# Designing a minibinder against a winged helix-turn-helix regulator

The binder covers a surface formed by the two ends of its target, a winged helix-turn-helix transcriptional regulator from Cohaesibacter. The N-terminal and C-terminal helices present hydrophobic side chains there, with charged residues around the margins. All structures here are predicted, and each verdict on binding comes from evaluating those models, with nothing measured.

Target sequence: MSNVDKVMSALSKRVRRDVMRLLADGGEHRLFELMDKLDIPQSNMSRHLKKLKLAGLVQDERDGQSVRFRISSALGKKEVTFLKAVLALSENHSGGKE

Starting binder, 92 residues: MDESAREALELLLRYAERSGGGEAIRRAIRLIVDVLAERFPEGRIIQRQMREDGDGSPEDLFEALERFFSKNPDAQRRFKRALREILRVFEE

Co-folded model of the target and the binder:
Amino acid sequence: MSNVDKVMSALSKRVRRDVMRLLADGGEHRLFELMDKLDIPQSNMSRHLKKLKLAGLVQDERDGQSVRFRISSALGKKEVTFLKAVLALSENHSGGKE
Amino acid sequence: MDESAREALELLLRYAERSGGGEAIRRAIRLIVDVLAERFPEGRIIQRQMREDGDGSPEDLFEALERFFSKNPDAQRRFKRALREILRVFEE
Repeated sequence: MSNVDKVMSALSKRVRRDVMRLLADGGEHRLFELMDKLDIPQSNMSRHLKKLKLAGLVQDERDGQSVRFRISSALGKKEVTFLKAVLALSENHSGGKE
Repeated sequence: MDESAREALELLLRYAERSGGGEAIRRAIRLIVDVLAERFPEGRIIQRQMREDGDGSPEDLFEALERFFSKNPDAQRRFKRALREILRVFEE
């Protein structure tokens, strides 16, 4: 079984797509930071991050007492392009740059 | 809507109905439509057409898609791009 079904299931919820948008800068983000930006309780955020990890979209790293999250470095070019296409489906048209 | 995009969509949906593996493609198209409907509310009609299979035919779905895309050319562009990328992944 390819990872595609897991990726599609993980991206079916708006909250998980919003998490992926926050991680799109390529940086590492702590759990509390993601909770704060999306205004989501810890238990809900942990559940969403676990589903994203199981789909291979997100990886975590332990730094002693804390955990940081980022887009998985194991994603290939096809999977990244697909992820960006799915996120763009509902993106604001103008992007709001100016 | 673009004639080549309509032909490609029709071909893909016909393959999805015929092949035993068409369920995965159908789920992918449903995902695309569900996400599009968050930005383009007119897409809710498409969502209903894809879920109801009583008297629904592929032609009814295609008609609804054509109406949706004719009113929302940006949605058509996003749909075509996402569909192409998903199919590239399934070609493996």

The binder's helix 2 runs across target D5, M8, R17 and L89, while helix 5 meets target V4, T81, F82 and L89. Each variant is compared with the parent sequence, the best design up to that point.

## Helix 2 and the end of the target's C-terminal helix

A28G leaves predicted affinity about the same. The alanine's methyl group rests on target M8, which glycine hardly reaches, and binder E92 picks up a salt bridge to target K78. The methyl contact seems to matter little, and the parent sequence is kept.

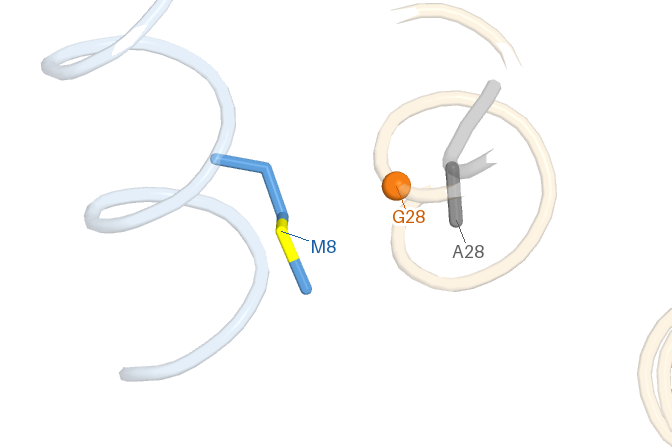
A28G beside target M8, with the old side chain in gray, the new one in orange and target residues in blue. These views use one predicted model apiece and draw its polar contacts as dashes; the description keeps to bonds found in a majority of the models.

V35L is computed to be strongly unfavorable. The valine lies against target R17 and L89, but with leucine the model cannot place the binder reliably. Leucine branches one carbon farther from the backbone, so its shape may fit this space poorly.

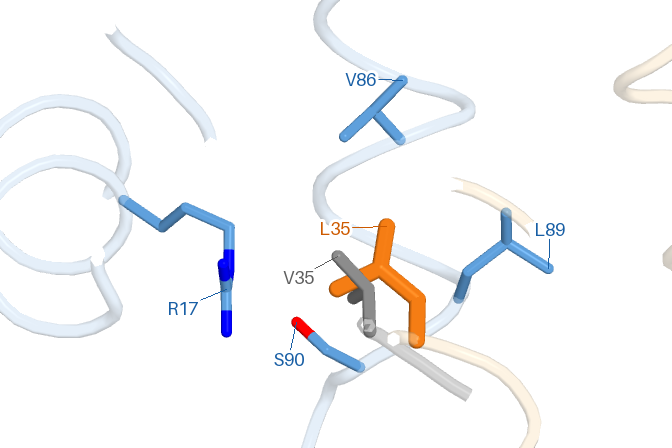
V35L with target R17, V86, L89 and S90.

R39K/R78L is expected to reduce affinity. In the parent sequence, binder R39 touches target S90 and hydrogen-bonds to N92 and the backbone of E91. Binder R78 lies on target L89 and hydrogen-bonds to the backbone of A88, L89 and E91, where a helix ending leaves carbonyl groups available. Leucine cannot make such side-chain bonds, but the variant's binding mode is uncertain and neither mutation can be blamed separately.

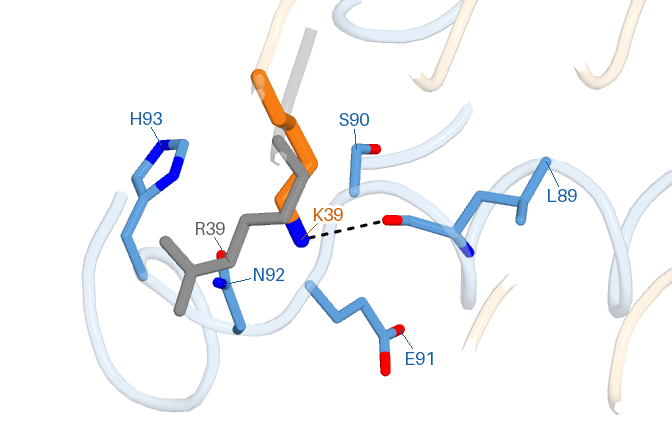
R39K with target L89, S90, E91, N92 and H93.

## The flanks of target F82 and L89

With E85A, predicted affinity increases. The glutamate contacts only target T81, whereas alanine contacts both T81 and F82, suggesting that a small nonpolar group suits this spot beside an aromatic ring. Elsewhere, binder E92 pairs with target K78, and binder R39 loses its bond to the target E91 backbone. E85A is carried forward.

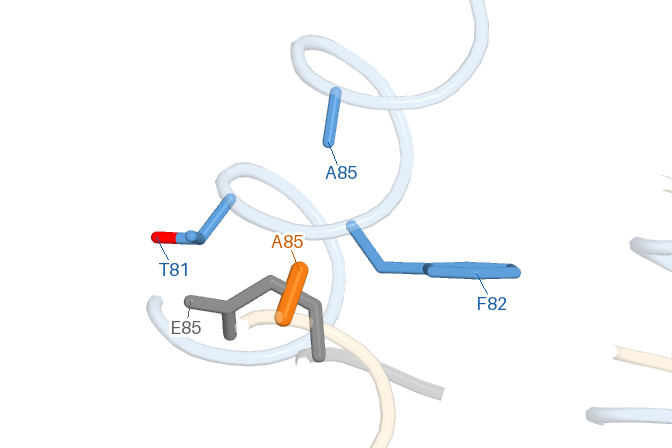
E85A with target T81, F82 and A85.

V35I/F90I is more likely to bind, by the model. Binder I35 keeps the contacts with target R17 and L89 and adds S90, while I90 only grazes target V4, against which the phenylalanine sat. Binder A24 also meets target D5, and binder R81 meets target A85. Unlike leucine, isoleucine retains valine's branch next to the backbone, which may let it extend without disturbing the fit. The credit cannot be divided, and both mutations join E85A in the parent sequence.

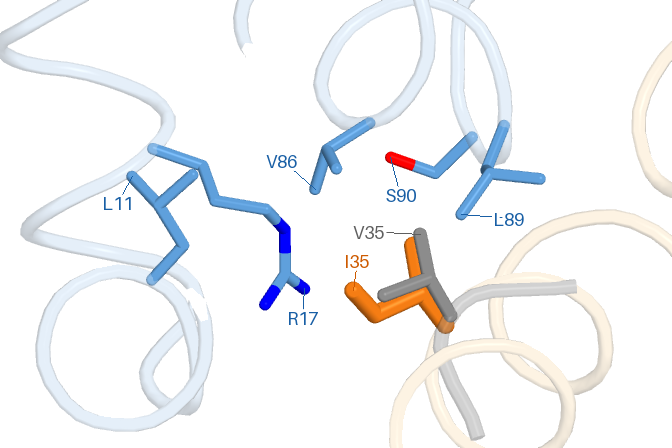
V35I with target L11, R17, V86, L89 and S90.

## The outer edge of helix 5

R81M makes no appreciable difference to predicted affinity. Methionine retains little of the arginine's contact with target A85, so neither that contact nor the positive charge appears essential. The parent sequence keeps R81.

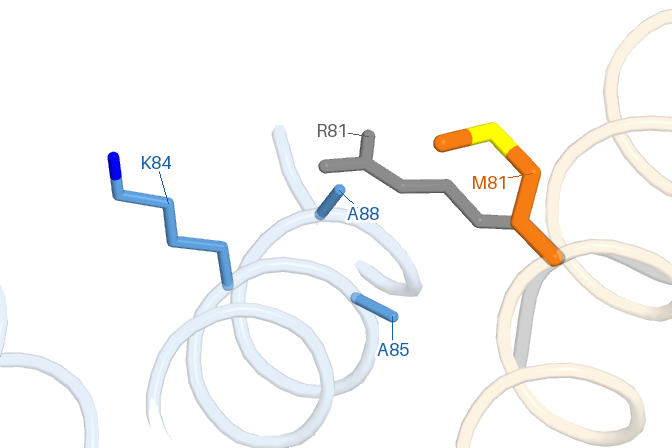
R81M with target K84, A85 and A88.

E92R is computed to be roughly neutral and is not adopted. The glutamate at the binder's C-terminus forms a salt bridge with target K78, and arginine merely brushes that lysine. A few contacts shift elsewhere. Tolerance of a charge reversal suggests that this peripheral ion pair contributes little.

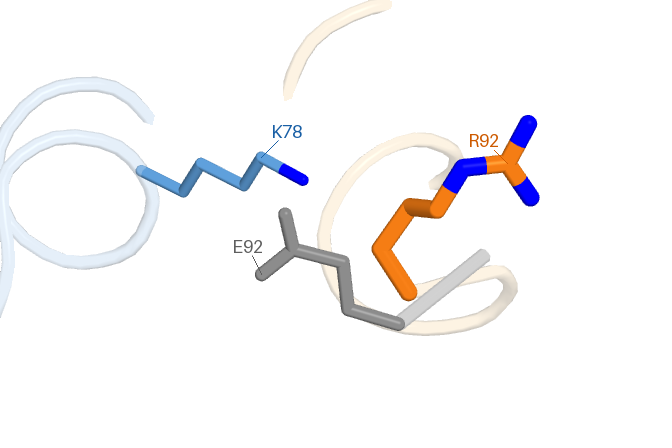
E92R beside target K78.

## Around target L89 and A85

Predicted affinity decreases sharply with I32V/F79M. Binder position 32 still contacts target L89, and position 79 remains at the fringe of it. However, binder A24, R81 and A85 lose their contacts with target D5, A85 and F82, respectively. Two smaller side chains may alter how the helices sit, though their separate effects are unknown.

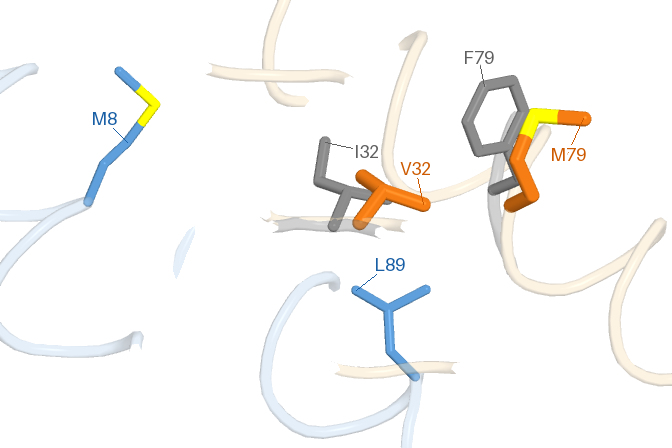
I32V/F79M with target M8 and L89.

R81E is expected to reduce affinity. Glutamate has little contact with target A85, against which the arginine lies. Binder A82 gains a contact with that alanine, while binder A24 leaves target D5. Methionine gives up the same arginine contact without penalty, so the negative charge may be responsible, but the contacts do not show how.

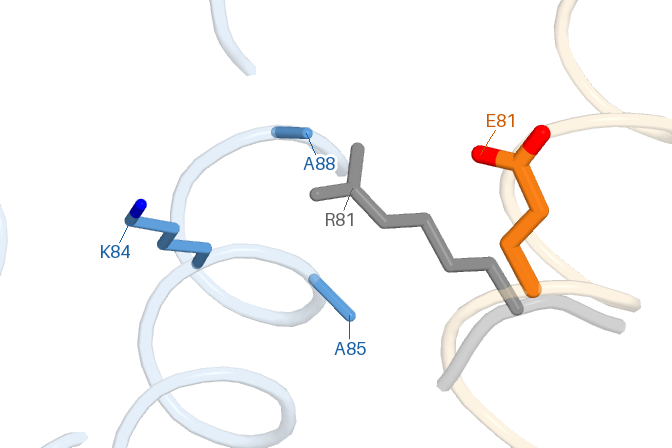
R81E with target K84, A85 and A88.

A82E is much less likely to bind, by the model, and yields no dependable arrangement of the complex. The alanine sits against target L89. Glutamate would bring a larger, charged group against that hydrocarbon side chain, probably shedding water without finding a partner.

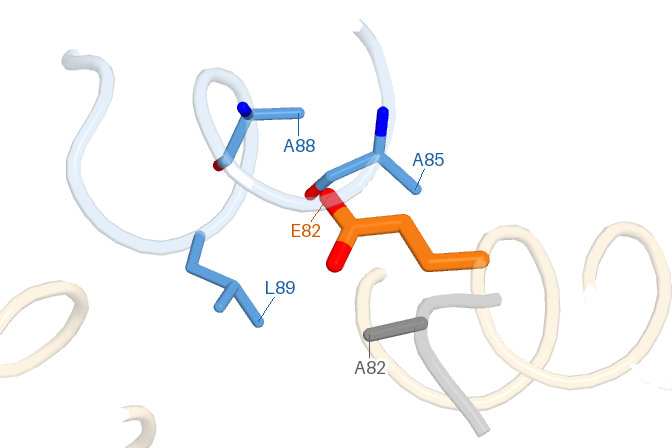
A82E laid onto the parent sequence's pose, with target A85, A88 and L89.

L36F is computed to be highly unfavorable. The leucine nestles against target L89, whereas the phenylalanine variant cannot be positioned with confidence. Both side chains are hydrophobic, so the size and flat shape of the ring are the likelier problem.

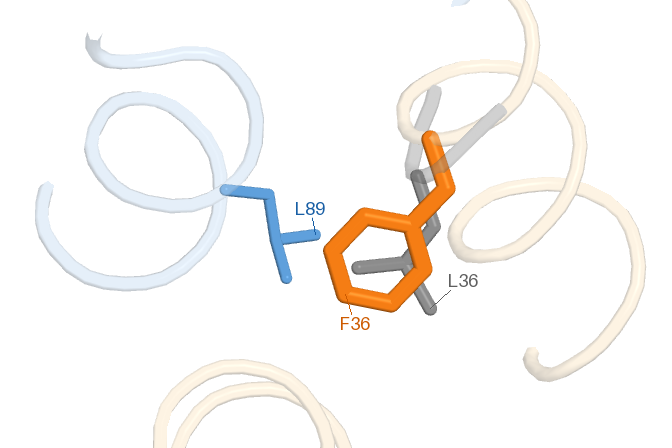
L36F beside target L89.

## The target's N-terminal helix

With R27L, predicted affinity decreases. Binder R27 forms a salt bridge with target D5, and leucine exchanges this for a hydrophobic contact with target M8. Binder A24 also loses D5. Gains by binder R39 and A82 at the target's C-terminal end do not compensate, which suggests that the ion pair is worth more than extra packing here.

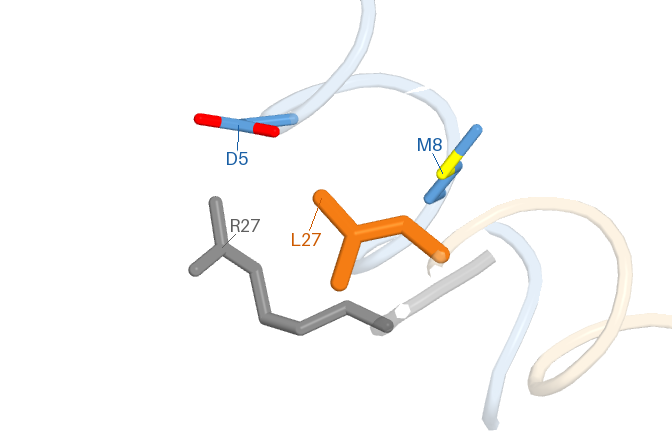
R27L with target D5 and M8.

## The target's C-terminal helix and its exit loop

R78K/R81E is expected to reduce affinity substantially, and the model settles on no reliable complex. The mutations replace the arginine that bonds to the target A88, L89 and E91 backbone and the one resting on target A85. The drop exceeds that of R81E alone, implicating position 78. Lysine keeps the charge but probably cannot bridge several carbonyls as arginine's broad guanidinium group does.

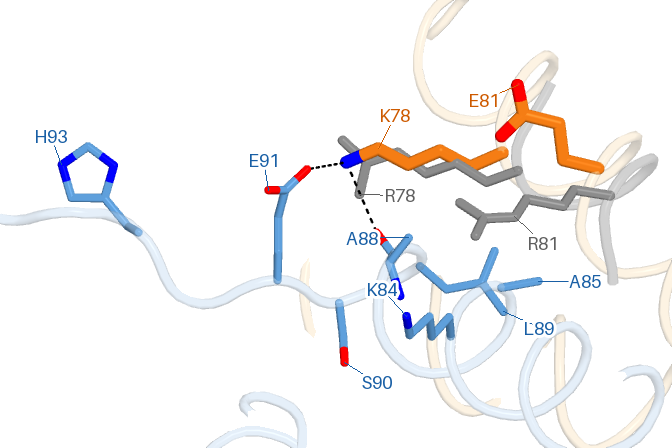
R78K/R81E with target K84, A85, A88, L89, S90, E91 and H93.

For R88K, predicted affinity is essentially unchanged. Both side chains make only glancing contact with target K78, as befits a conservative swap at the rim. Among several small rearrangements, binder E38 loses a salt bridge to target R14 and binder R39 regains its bond to the target E91 backbone. The parent sequence stands.

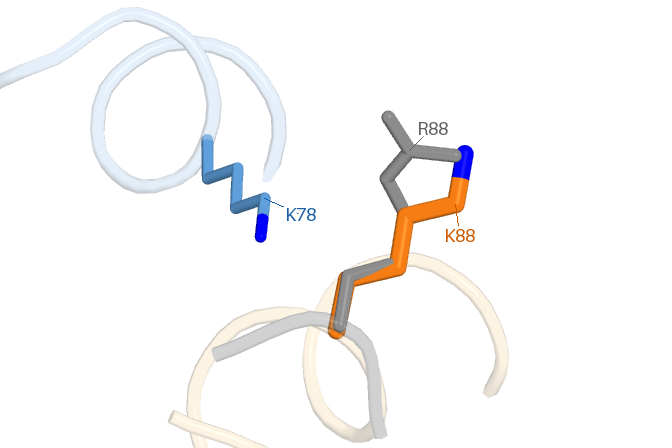
R88K beside target K78.

L36M brings a large decrease in predicted affinity. Methionine still contacts target L89, although binder A24 and R81 lose target D5 and A85. These changes hardly explain the size of the drop. Taken with L36F, the result suggests that this position depends on leucine's particular shape.

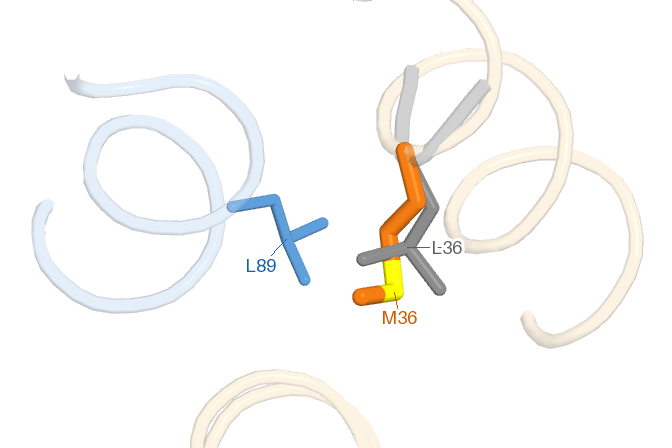
L36M beside target L89.

F79L makes the design far less likely to bind, by the model, and leaves its placement uncertain. The phenylalanine scarcely reaches target L89, so direct contact cannot account for this. The ring may instead support the binder's own helix packing, which would also fit the outcome of I32V/F79M.

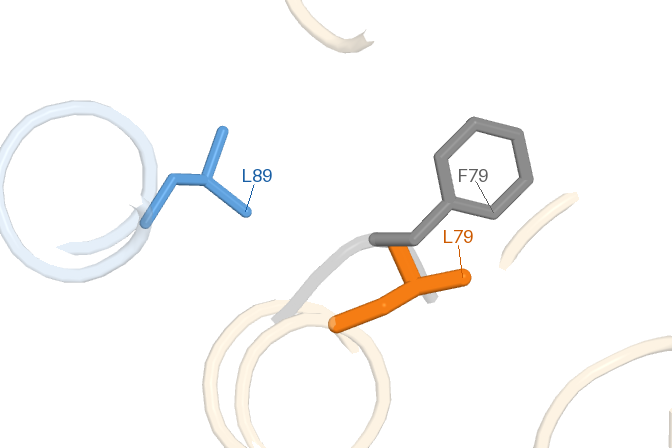
F79L beside target L89.

R78M/R81E is computed to be strongly unfavorable, with no trustworthy binding mode. Methionine might preserve the packing of binder R78 against target L89, but its side chain cannot donate hydrogen bonds to the target backbone. The loss again exceeds that of R81E alone, pointing to a need for arginine's polar head at position 78.

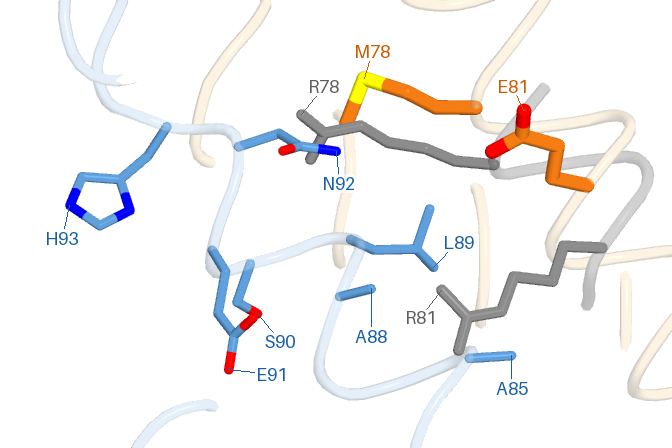
R78M/R81E with target A85, A88, L89, S90, E91, N92 and H93.

A82V is expected to enhance affinity. Alanine contacts only target L89, while valine reaches target A85, V86 and L89. Binder R39 also gains contact with target N92, and binder A24 loses target D5. Valine's two methyl groups appear to fill a nonpolar hollow that would suit glutamate poorly. A82V is carried forward.

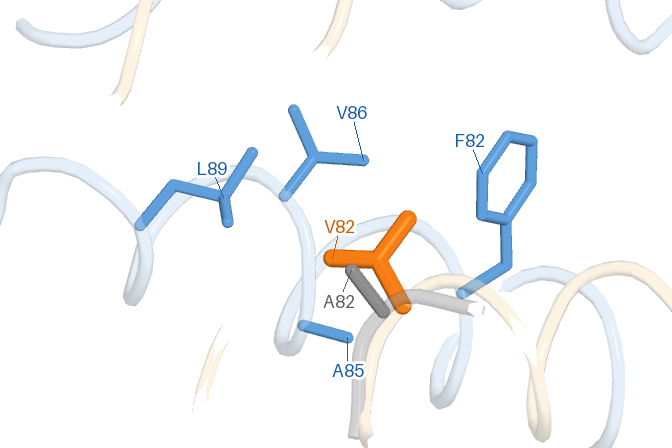
A82V with target F82, A85, V86 and L89.

## What this surface asks of a binder

The best design combines V35I/A82V/E85A/F90I. It has a confidently modelled interface and is predicted to be far more likely to bind than the starting sequence.

Best design: MDESAREALELLLRYAERSGGGEAIRRAIRLIVDILAERFPEGRIIQRQMREDGDGSPEDLFEALERFFSKNPDAQRRFKRVLRAILRVIEE

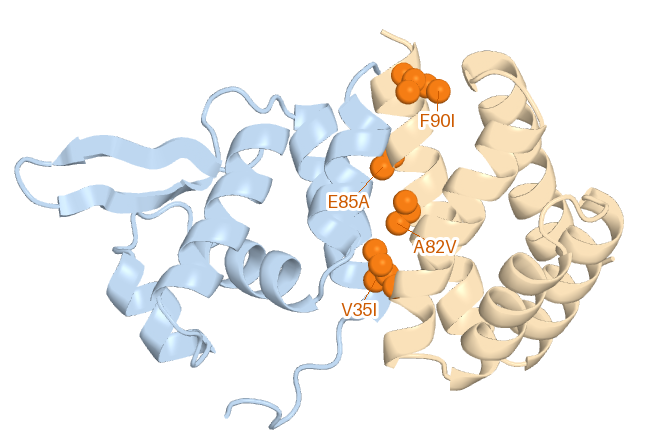
The final complex, with the target in pale blue, the binder in pale orange and side chains that differ from the start as orange spheres.

The predictions favor a closely fitted hydrophobic collar around target L89, built from binder I32, I35, L36 and V82. Position 35 suits isoleucine or valine, position 36 leucine, and position 82 valine over alanine. Binder F79 is worth retaining despite its minimal contact. Farther along, alanine is preferred to glutamate at binder position 85, beside target T81 and F82. Binder I86 and V89 also cover F82, and binder L31 covers target M8, though these three remain unvaried.

Among polar contacts, the models favor binder R78 against the backbone at the end of the target's C-terminal helix and binder R27 opposite target D5. Binder positions 28, 88 and 92 tolerate the substitutions tried, and position 81 accepts methionine. The changes to avoid, by these predictions, are glutamate at binder positions 81 or 82, leucine at 27, 35 or 79, phenylalanine or methionine at 36, and loss of the arginine at 78.